# Mutations in a nanobody designed against MraZ

The target was MraZ, a transcriptional regulator from Actinomycetota. The site addressed by the binder, a 113-residue nanobody (VHH), consisted mainly of one face of a helix near the target's C-terminus, together with neighbouring loop and strand residues.

Target sequence: MFLGTYTPKLDDKGRLTLPAKFRDALAGGLMVTKSQDHSLAVYPRDEFEKLARRASQASRSNPEARAFLRSLAAATDEQHPDAQGRITLSADHRRYANLSKDCVVIGSVDYLEIWDAQAWQEYQQAHEENFSAATDETLRDII

Starting nanobody sequence: DVQLQASGGGSVQAGGSLRLSCVASQNISDFISMGWYRQVPGSQRERVALIFGSEIFYAGSVEGRFTISRDNAKNSIYLQMNNLKPEDSAVYYCRAFGREQYWGQGTQVTVSS

Structure prediction before any mutation:
């Protein structure tokens, strides 16, 4: 389970240190892919395989799911963190997310997200302005 | 290097409508976000409407009355402002965020009672 917010920095070689507390969950390998909000998603291998299996099953009868699976596979980079817990973000991924030196890593329960720090601040601000109304309605159905 | 040209302001009576346009000098699909901000003299600039990726956000004071939209083919965003109120009077700025922040020149909106 991935929770919390972390503020690592991207180094000159495009490497980012992932939170040490998540090292065990990512020891079997991880997948970096694009997310819809100009951010990156980092899945443990097993969580990515679950997502891919669901998308693959849906794609047999659903053109939108098929397009999603194709895009997901094309955008995904498999890695193992180095001895210092770092991963190397490809130039394509850094461009897609408009990453500067200052990044934000967010736990999203089953996976991590990587954001440009300024983009994350803007996104949070927009959501905080609407948080109570949207959250109450959404959580009512879940809780 | 990125230029944003805002237009469409003017004077209108309360209850009226205006449509603002903002044209970018480059492909707007490359920006993380684009939006409209407004400023009354002596106050801070406030966000009115924002397109962030695939999501759209509005300030509570304009929700239901204003609609932001995007046309990638014309490198433009728009703000349709309906049921205008005197408190909507301000200079309206378009903004794009990508590698840096980019601001357009303001366009004045004046709503009289």
């Amino acid at each position: 389970m991935f929770l919390g917010t972390y503020t690592p920095k991207l180094d000159d070689k495009g490497r980012l240190t992932l939170p040490a507390k998540f090292r065990d969950a990512l020891a079997g390998g991880l997948m970096v892919t694009k997310s819809q909000d100009h951010s990156l998603a980092v899945y443990p291998r097993d969580e990515f395989e679950k997502l891919a299996r669901r998308a693959s099953q849906a794609s047999r009868s659903n053109p939108e799911a098929r397009a999603f699976l194709r895009s997901l596979a094309a955008a995904t980079d498999e890695q193992h963190p180095d001895a210092q817990g770092r991963i190397t973000l490809s130039a394509d991924h850094r461009r897609y997310a408009n990453l500067s030196k200052d990044c934000v890593v967010i736990g999203s329960v089953d996976y991590l997200e990587i954001w440009d720090a300024q983009a994350w601040q803007e996104y949070q601000q927009a959501h905080e302005e609407n948080f109570s109304a949207a959250t109450d309605e959404t959580l009512r159905d879940i809780i | 290097d990125v230029q944003l040209q805002a237009s469409g302001g003017g004077s209108v009576q309360a209850g009226g409508s205006l449509r603002l346009s903002c044209v970018a000098s480059q492909n707007i699909s490359d920006f993380i976000s684009m939006g409209w901000y407004r400023q009354v003299p002596g106050s801070q600039r406030e966000r009115v409407a924002l397109i962030f990726g695939s999501e759209i956000f509005y300030a509570g004071s304009v929700e239901g009355r204003f609609t932001i939209s995007r046309d990638n083919a014309k490198n433009s965003i728009y703000l349709q402002m309906n049921n205008l109120k005197p408190e909507d009077s301000a200079v309206y700025y378009c903004r794009a965020f990508g590698r840096e922040q980019y601001w357009g020149q303001g366009t004045q909106v004046t709503v009289s009672s």

All structures and binding outcomes described here were computed, and none was measured. Residues were numbered sequentially along each chain, not by an antibody convention.

In the starting model, the binder's CDR2 lay along the target helix. Its Phe52 packed against target Trp115, Ala119, Glu122 and Tyr123, Leu50 against Glu122, and Phe57 against Ala126 and His127. Binder Glu55 hydrogen-bonded to target Tyr123 but sat near the like charge of Asp37.

Binder Arg95 and Arg47 formed salt bridges with target Glu122 and Glu129, respectively, and binder Ser33 hydrogen-bonded to Glu122. Ile32 in CDR1 rested on target His38, Asn98 and Ala119, while Phe97 in CDR3 covered target Gln118 and Ala119. A script chose the mutations, and each round was built on and compared with the running best.

## Round 1: S54N

The CDR2 mutation S54N ranked about the same as the starting design and was not kept. Binder Ser54 had only grazed target Gln36 and Asp37, and asparagine retained a marginal contact with Gln36. Exchanging small polar side chains at this edge appeared to matter little.

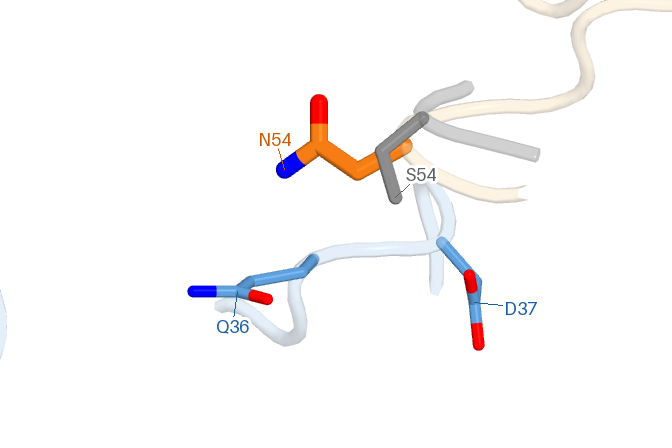
S54N near target Gln36 and Asp37, with the old side chain in gray, the new one in orange and target residues in blue. These views use one predicted model apiece and draw its polar contacts as dashes; some don't hold up in repeat predictions, and the text doesn't count them.

## Round 2: F97L and R99A

With F97L and R99A together in CDR3, the modelled interface deteriorated, and the pair was discarded. Binder Phe97 had packed against target Gln118 and Ala119, while Arg99 had lightly touched the target's Arg95 and Asn98. Both side chains became smaller, but the variant could not be placed reliably on the target, and neither mutation could be blamed individually.

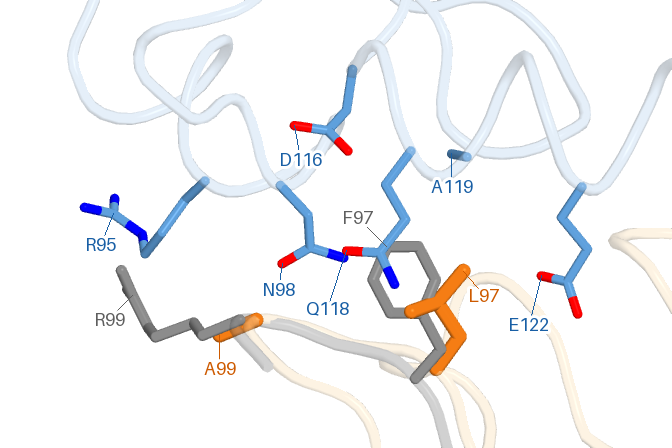
F97L and R99A with target Arg95, Asn98, Asp116, Gln118, Ala119 and Glu122.

## Round 3: S29N

S29N, in CDR1, left the ranking essentially unchanged and was not carried forward. Serine and asparagine each made only glancing contact with target His38, suggesting that the larger amide found no useful partner.

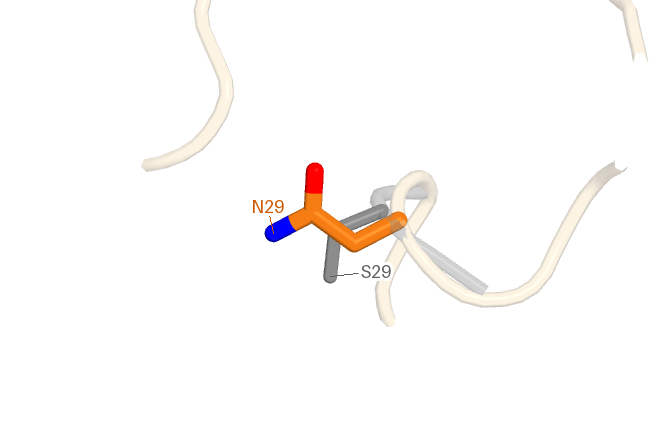
S29N, with the old binder laid onto the new pose and no target residue close enough to be drawn.

## Round 4: F57L

F57L was predicted to destabilize the complex and was rejected. In CDR2, the ring of Phe57 had lain against target Ala126 and His127, whereas the leucine variant had no dependable binding geometry. Leucine is hydrophobic but branched and smaller, so the result suggested that this patch of helix favored a broad, flat surface.

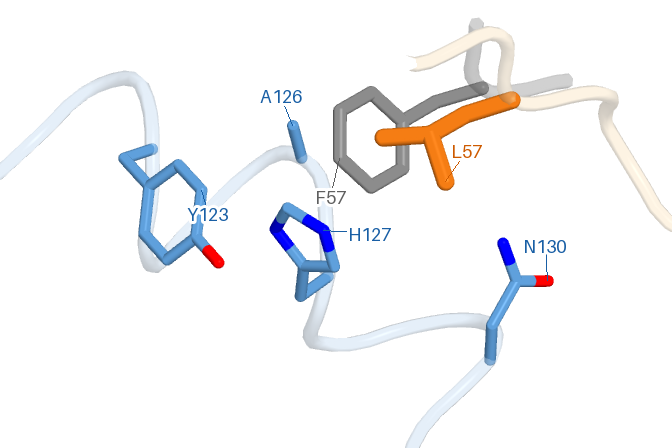
F57L beside target Tyr123, Ala126, His127 and Asn130.

## Round 5: F57T and R95K

Combining F57T in CDR2 with R95K in CDR3 gave a design that ranked worse, so the running best stood. Threonine removed the ring that had covered target Ala126 and His127. Lysine preserved the charge that had paired with target Glu122, though not arginine's forked hydrogen-bonding group. Either change could have contributed, and the variant's placement was too uncertain to show new contacts.

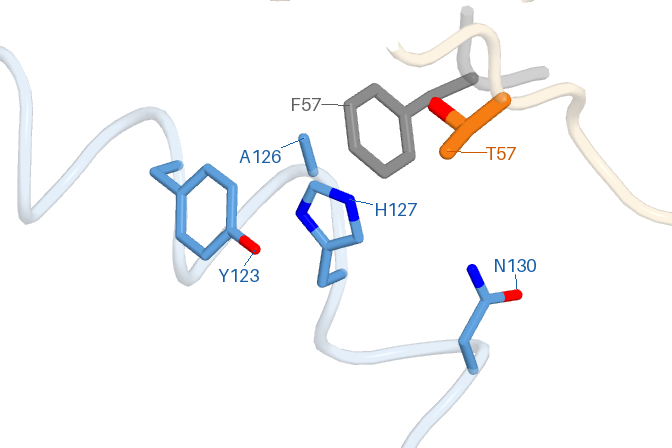
F57T with target Tyr123, Ala126, His127 and Asn130.

## Round 6: F57R

The modelled interface deteriorated with F57R, and phenylalanine was retained. No reliable arrangement emerged to replace the packing on target Ala126 and His127. Arginine is large but flexible and charged, so this result and the leucine result together implied that neither bulk nor hydrophobicity alone could substitute for the ring.

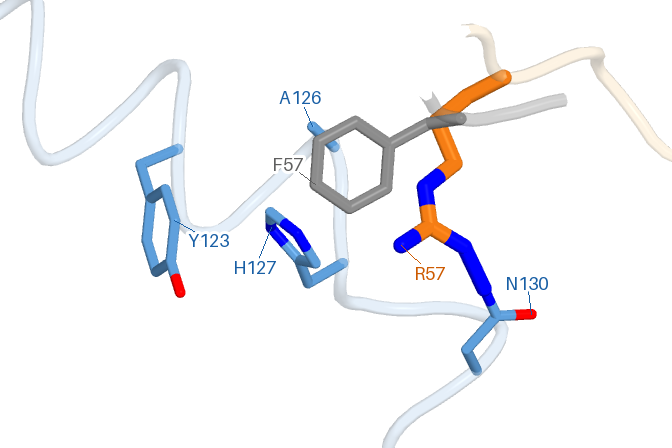
F57R alongside target Tyr123, Ala126, His127 and Asn130.

## Round 7: D30N and S54G

D30N in CDR1 and S54G in CDR2 together ranked worse and were dropped. Binder Asp30 had made no persistent target contact, Ser54 had only brushed target Gln36 and Asp37, and the variant could not be positioned with confidence. The contacts did not explain the loss. Altered charge or the backbone flexibility of glycine may have affected the loops.

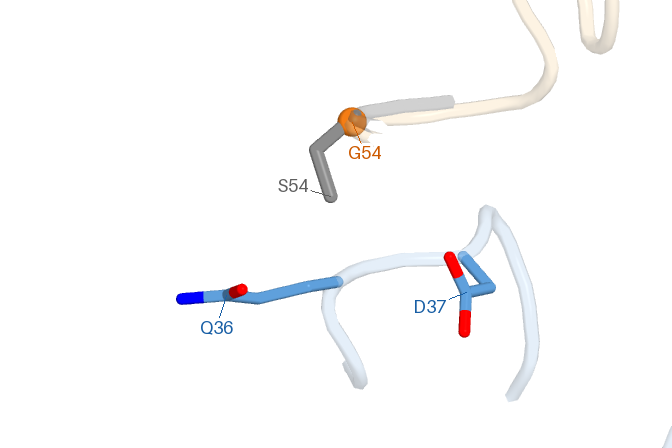
S54G near target Gln36 and Asp37.

## Round 8: S33H and F97N

The pair S33H in CDR1 and F97N in CDR3 was predicted to destabilize the complex and was not adopted. Binder Ser33 had hydrogen-bonded to target Glu122, and Phe97 had covered target Gln118 and Ala119. The new contacts could not be assigned. Histidine may have crowded the helix, or polar asparagine may have suited the alanine surface poorly, but the two effects were not separated.

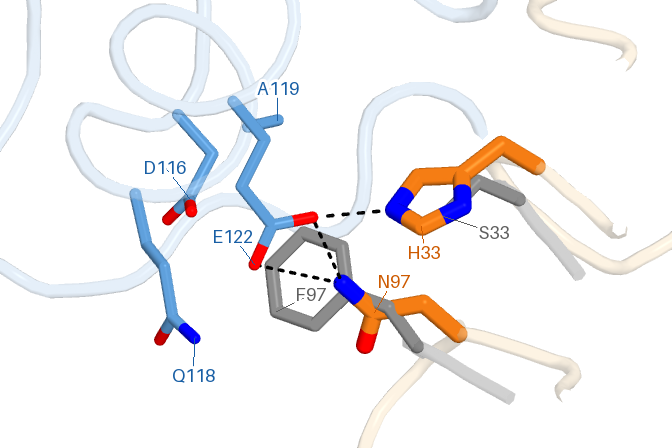
S33H and F97N with target Asp116, Gln118, Ala119 and Glu122.

## Round 9: S29D

S29D made no appreciable difference to the ranking, and serine stayed. Like serine and asparagine at this CDR1 position, aspartate only skimmed target His38. The position appeared peripheral enough to tolerate a negative charge without benefiting from it.

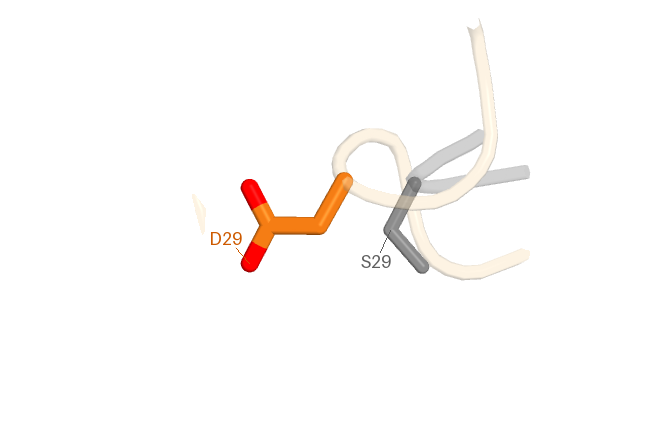
S29D, with no target residue near enough to be drawn.

## Round 10: Y58F

Y58F ranked level with the running best, which remained the starting design. Tyr58 in CDR2 had a faint contact with target Asn130, and phenylalanine had no consistent contact at all. The hydroxyl group therefore seemed to contribute little.

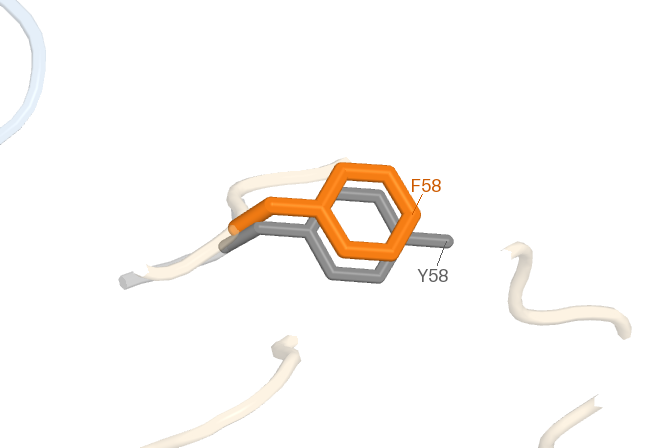
Y58F, with no target residue within drawing distance.

## Round 11: F52W

F52W was predicted to stabilize the complex, and this variant became the running best. At this CDR2 position, tryptophan preserved the packing against target Trp115, Ala119, Glu122 and Tyr123. It also reached target Asp37, packing against it and hydrogen-bonding to its backbone. The indole offers a larger surface than phenylalanine and an NH donor, which probably accounted for the gain.

Elsewhere, binder Ser33 lost its hydrogen bond to target Glu122. Binder Glu55 also no longer sat close to target Asp37, which may have relieved charge repulsion.

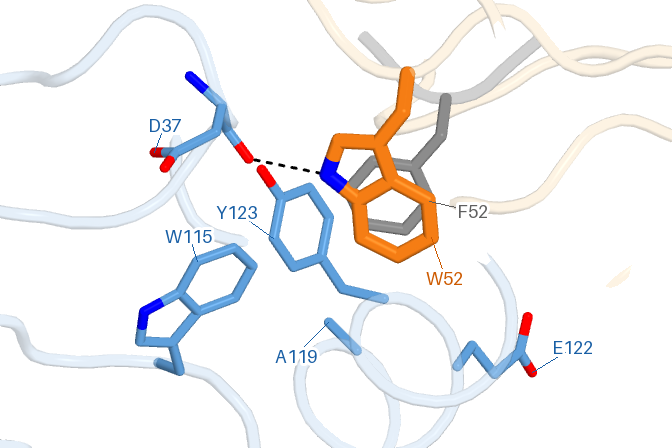
F52W among target Asp37, Trp115, Ala119, Glu122 and Tyr123.

## Round 12: W52D and R99E

With W52D in CDR2 and R99E in CDR3, the design ranked far worse, and both mutations were discarded. Binder Trp52 had bridged target Asp37 and the helix, while Arg99 had just reached target Asn98. No trustworthy pose was obtained for the variant. Replacing the indole with a small carboxylate near target Asp37 and Glu122 plausibly cost packing and added repulsion, although the charge reversal at binder position 99 could also have contributed.

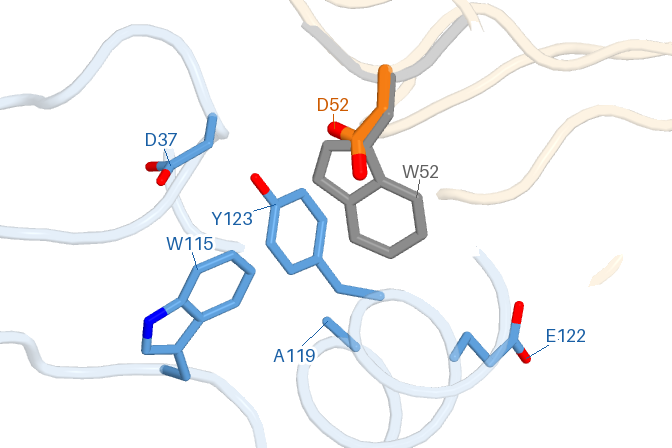
W52D, with the variant laid onto the earlier design's pose beside target Asp37, Trp115, Ala119, Glu122 and Tyr123.

## Round 13: I32T

The modelled interface improved with I32T, which joined F52W in the running best. Ile32 in CDR1 had packed against target His38 and Asn98. Threonine kept the His38 contact and formed a hydrogen bond to Asn98. It shares isoleucine's β-branched shape but carries a hydroxyl, which likely made it a better match for these polar neighbours.

Backbone contacts shifted as well. Binder Phe31 gained a main-chain hydrogen bond to target His38, while binder Gly98 lost one to target Asn98.

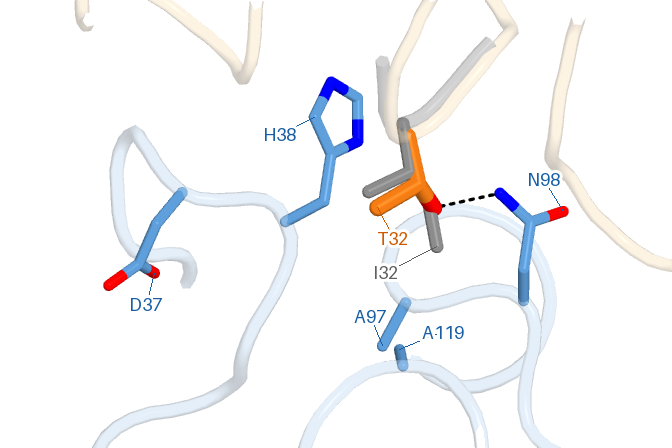
I32T with target Asp37, His38, Ala97, Asn98 and Ala119.

## Round 14: G53Y and S54V

The adjacent CDR2 mutations G53Y and S54V were predicted to destabilize the complex severely and were rejected. Both original residues had only grazed target Gln36. The variant adopted a different pose, with binder Tyr53 against target Glu49, Ala52 and Arg53, and binder Val54 just touching target Ser56. Added bulk, or the loss of glycine's conformational freedom next to Trp52, may have disfavored the earlier arrangement. Neither mutation was tested alone.

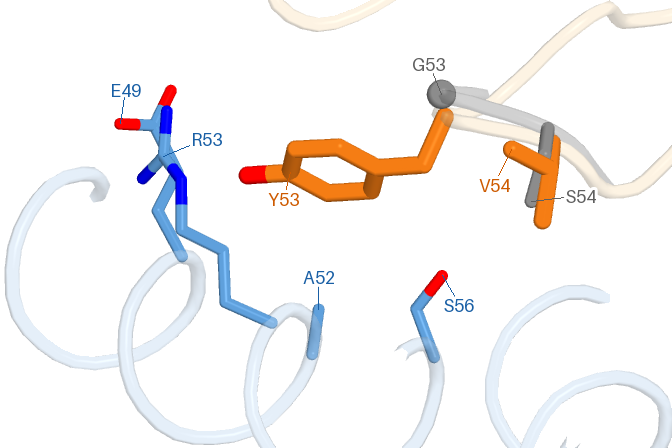
G53Y and S54V, with the old binder laid onto the new pose near target Glu49, Ala52, Arg53 and Ser56.

## Round 15: F97L and Q101E

F97L and Q101E, both in CDR3, ranked better together and were carried forward. In the running best, Phe97 had packed against target Gln118, Ala119 and Glu122, whereas leucine rested on Ala119 alone. Binder Gln101 had lacked a steady contact, and glutamate came only marginally within reach of target Gln118.

These contacts offered no clear explanation, and neither mutation could be credited separately. F97L had also been part of the pair that ranked worse in round 2, so the difference presumably lay in the accompanying mutation or in the changes adopted since.

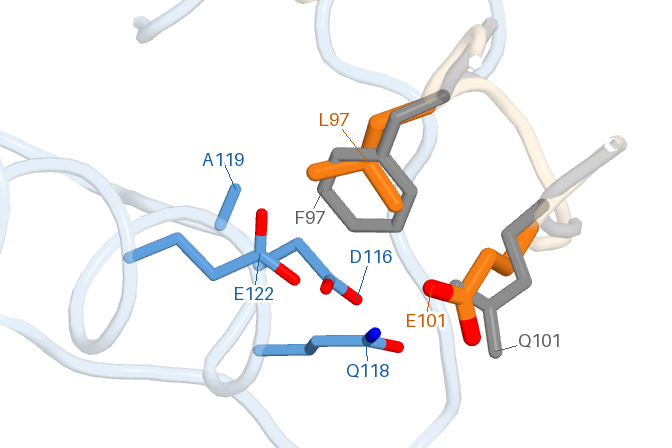
F97L and Q101E beside target Asp116, Gln118, Ala119 and Glu122.

## Round 16: W52K and F57Y

The modelled interface deteriorated sharply with W52K and F57Y in CDR2, and neither was kept. Binder Trp52 had provided broad packing and the bond to the backbone of target Asp37, while Phe57 had covered target Ala126, His127 and Asn130. The variant's position on the target was unresolved. Flexible, charged lysine probably could not replace the indole, but a penalty from the tyrosine hydroxyl could not be excluded.

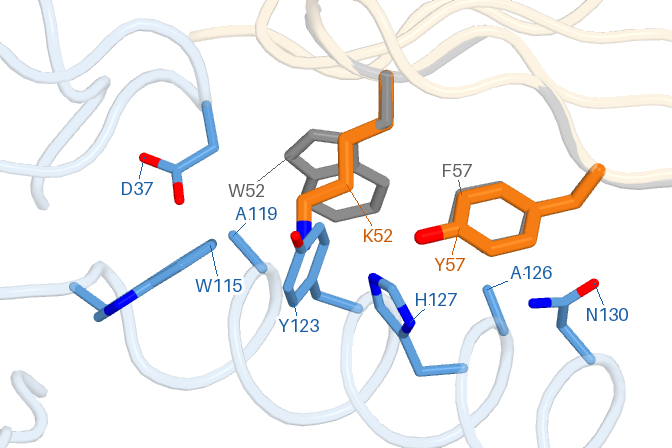
W52K and F57Y, with the variant laid onto the earlier design's pose near target Asp37, Trp115, Ala119, Tyr123, Ala126, His127 and Asn130.

## Final design

The overall best design came from round 15 and carried I32T, F52W, F97L and Q101E. It ranked far better than the starting nanobody, and its interface was predicted with moderate confidence.

Final nanobody sequence: DVQLQASGGGSVQAGGSLRLSCVASQNISDFTSMGWYRQVPGSQRERVALIWGSEIFYAGSVEGRFTISRDNAKNSIYLQMNNLKPEDSAVYYCRALGREEYWGQGTQVTVSS

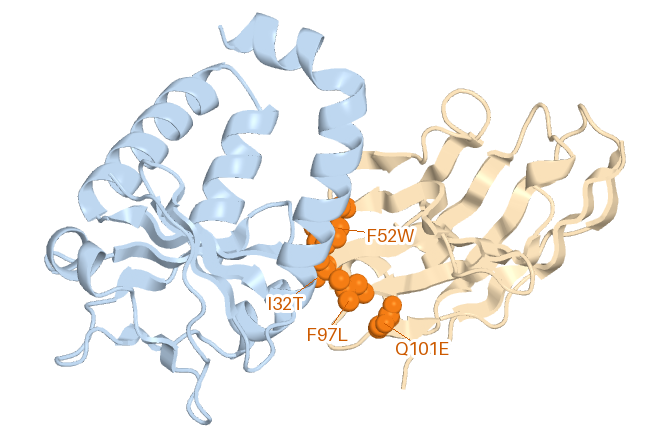
The whole final complex, with the target in pale blue, the binder in pale orange and side chains that differ from the start as orange spheres.

## What the predictions favored

The predictions favored aromatic CDR2 side chains laid along the target helix. Tryptophan at binder position 52 combined packing around target Trp115 and Tyr123 with a hydrogen bond to the Asp37 backbone. At binder position 57, phenylalanine covered target Ala126, His127 and Asn130 and outranked both leucine and arginine.

Polar contacts surrounded this core. Binder Arg95 and framework Arg47 remained paired with target Glu122 and Glu129, and binder Glu55 hydrogen-bonded to target Tyr123 and His127, although none of these was mutated alone. Near target His38 and Asn98, threonine was preferred to isoleucine at binder position 32, alongside backbone hydrogen bonds from binder Asp30, Phe31 and Arg99. Leucine at binder position 97 sufficed to cover target Ala119 in the design that also carried Q101E.

The predictions argued against losing the ring at binder position 57. On the less direct evidence of paired mutations, they also disfavored a charge of either sign at position 52 and added bulk at positions 53 and 54. Modest substitutions at the rim, namely S29N, S29D, S54N and Y58F, were tolerated but brought no predicted gain.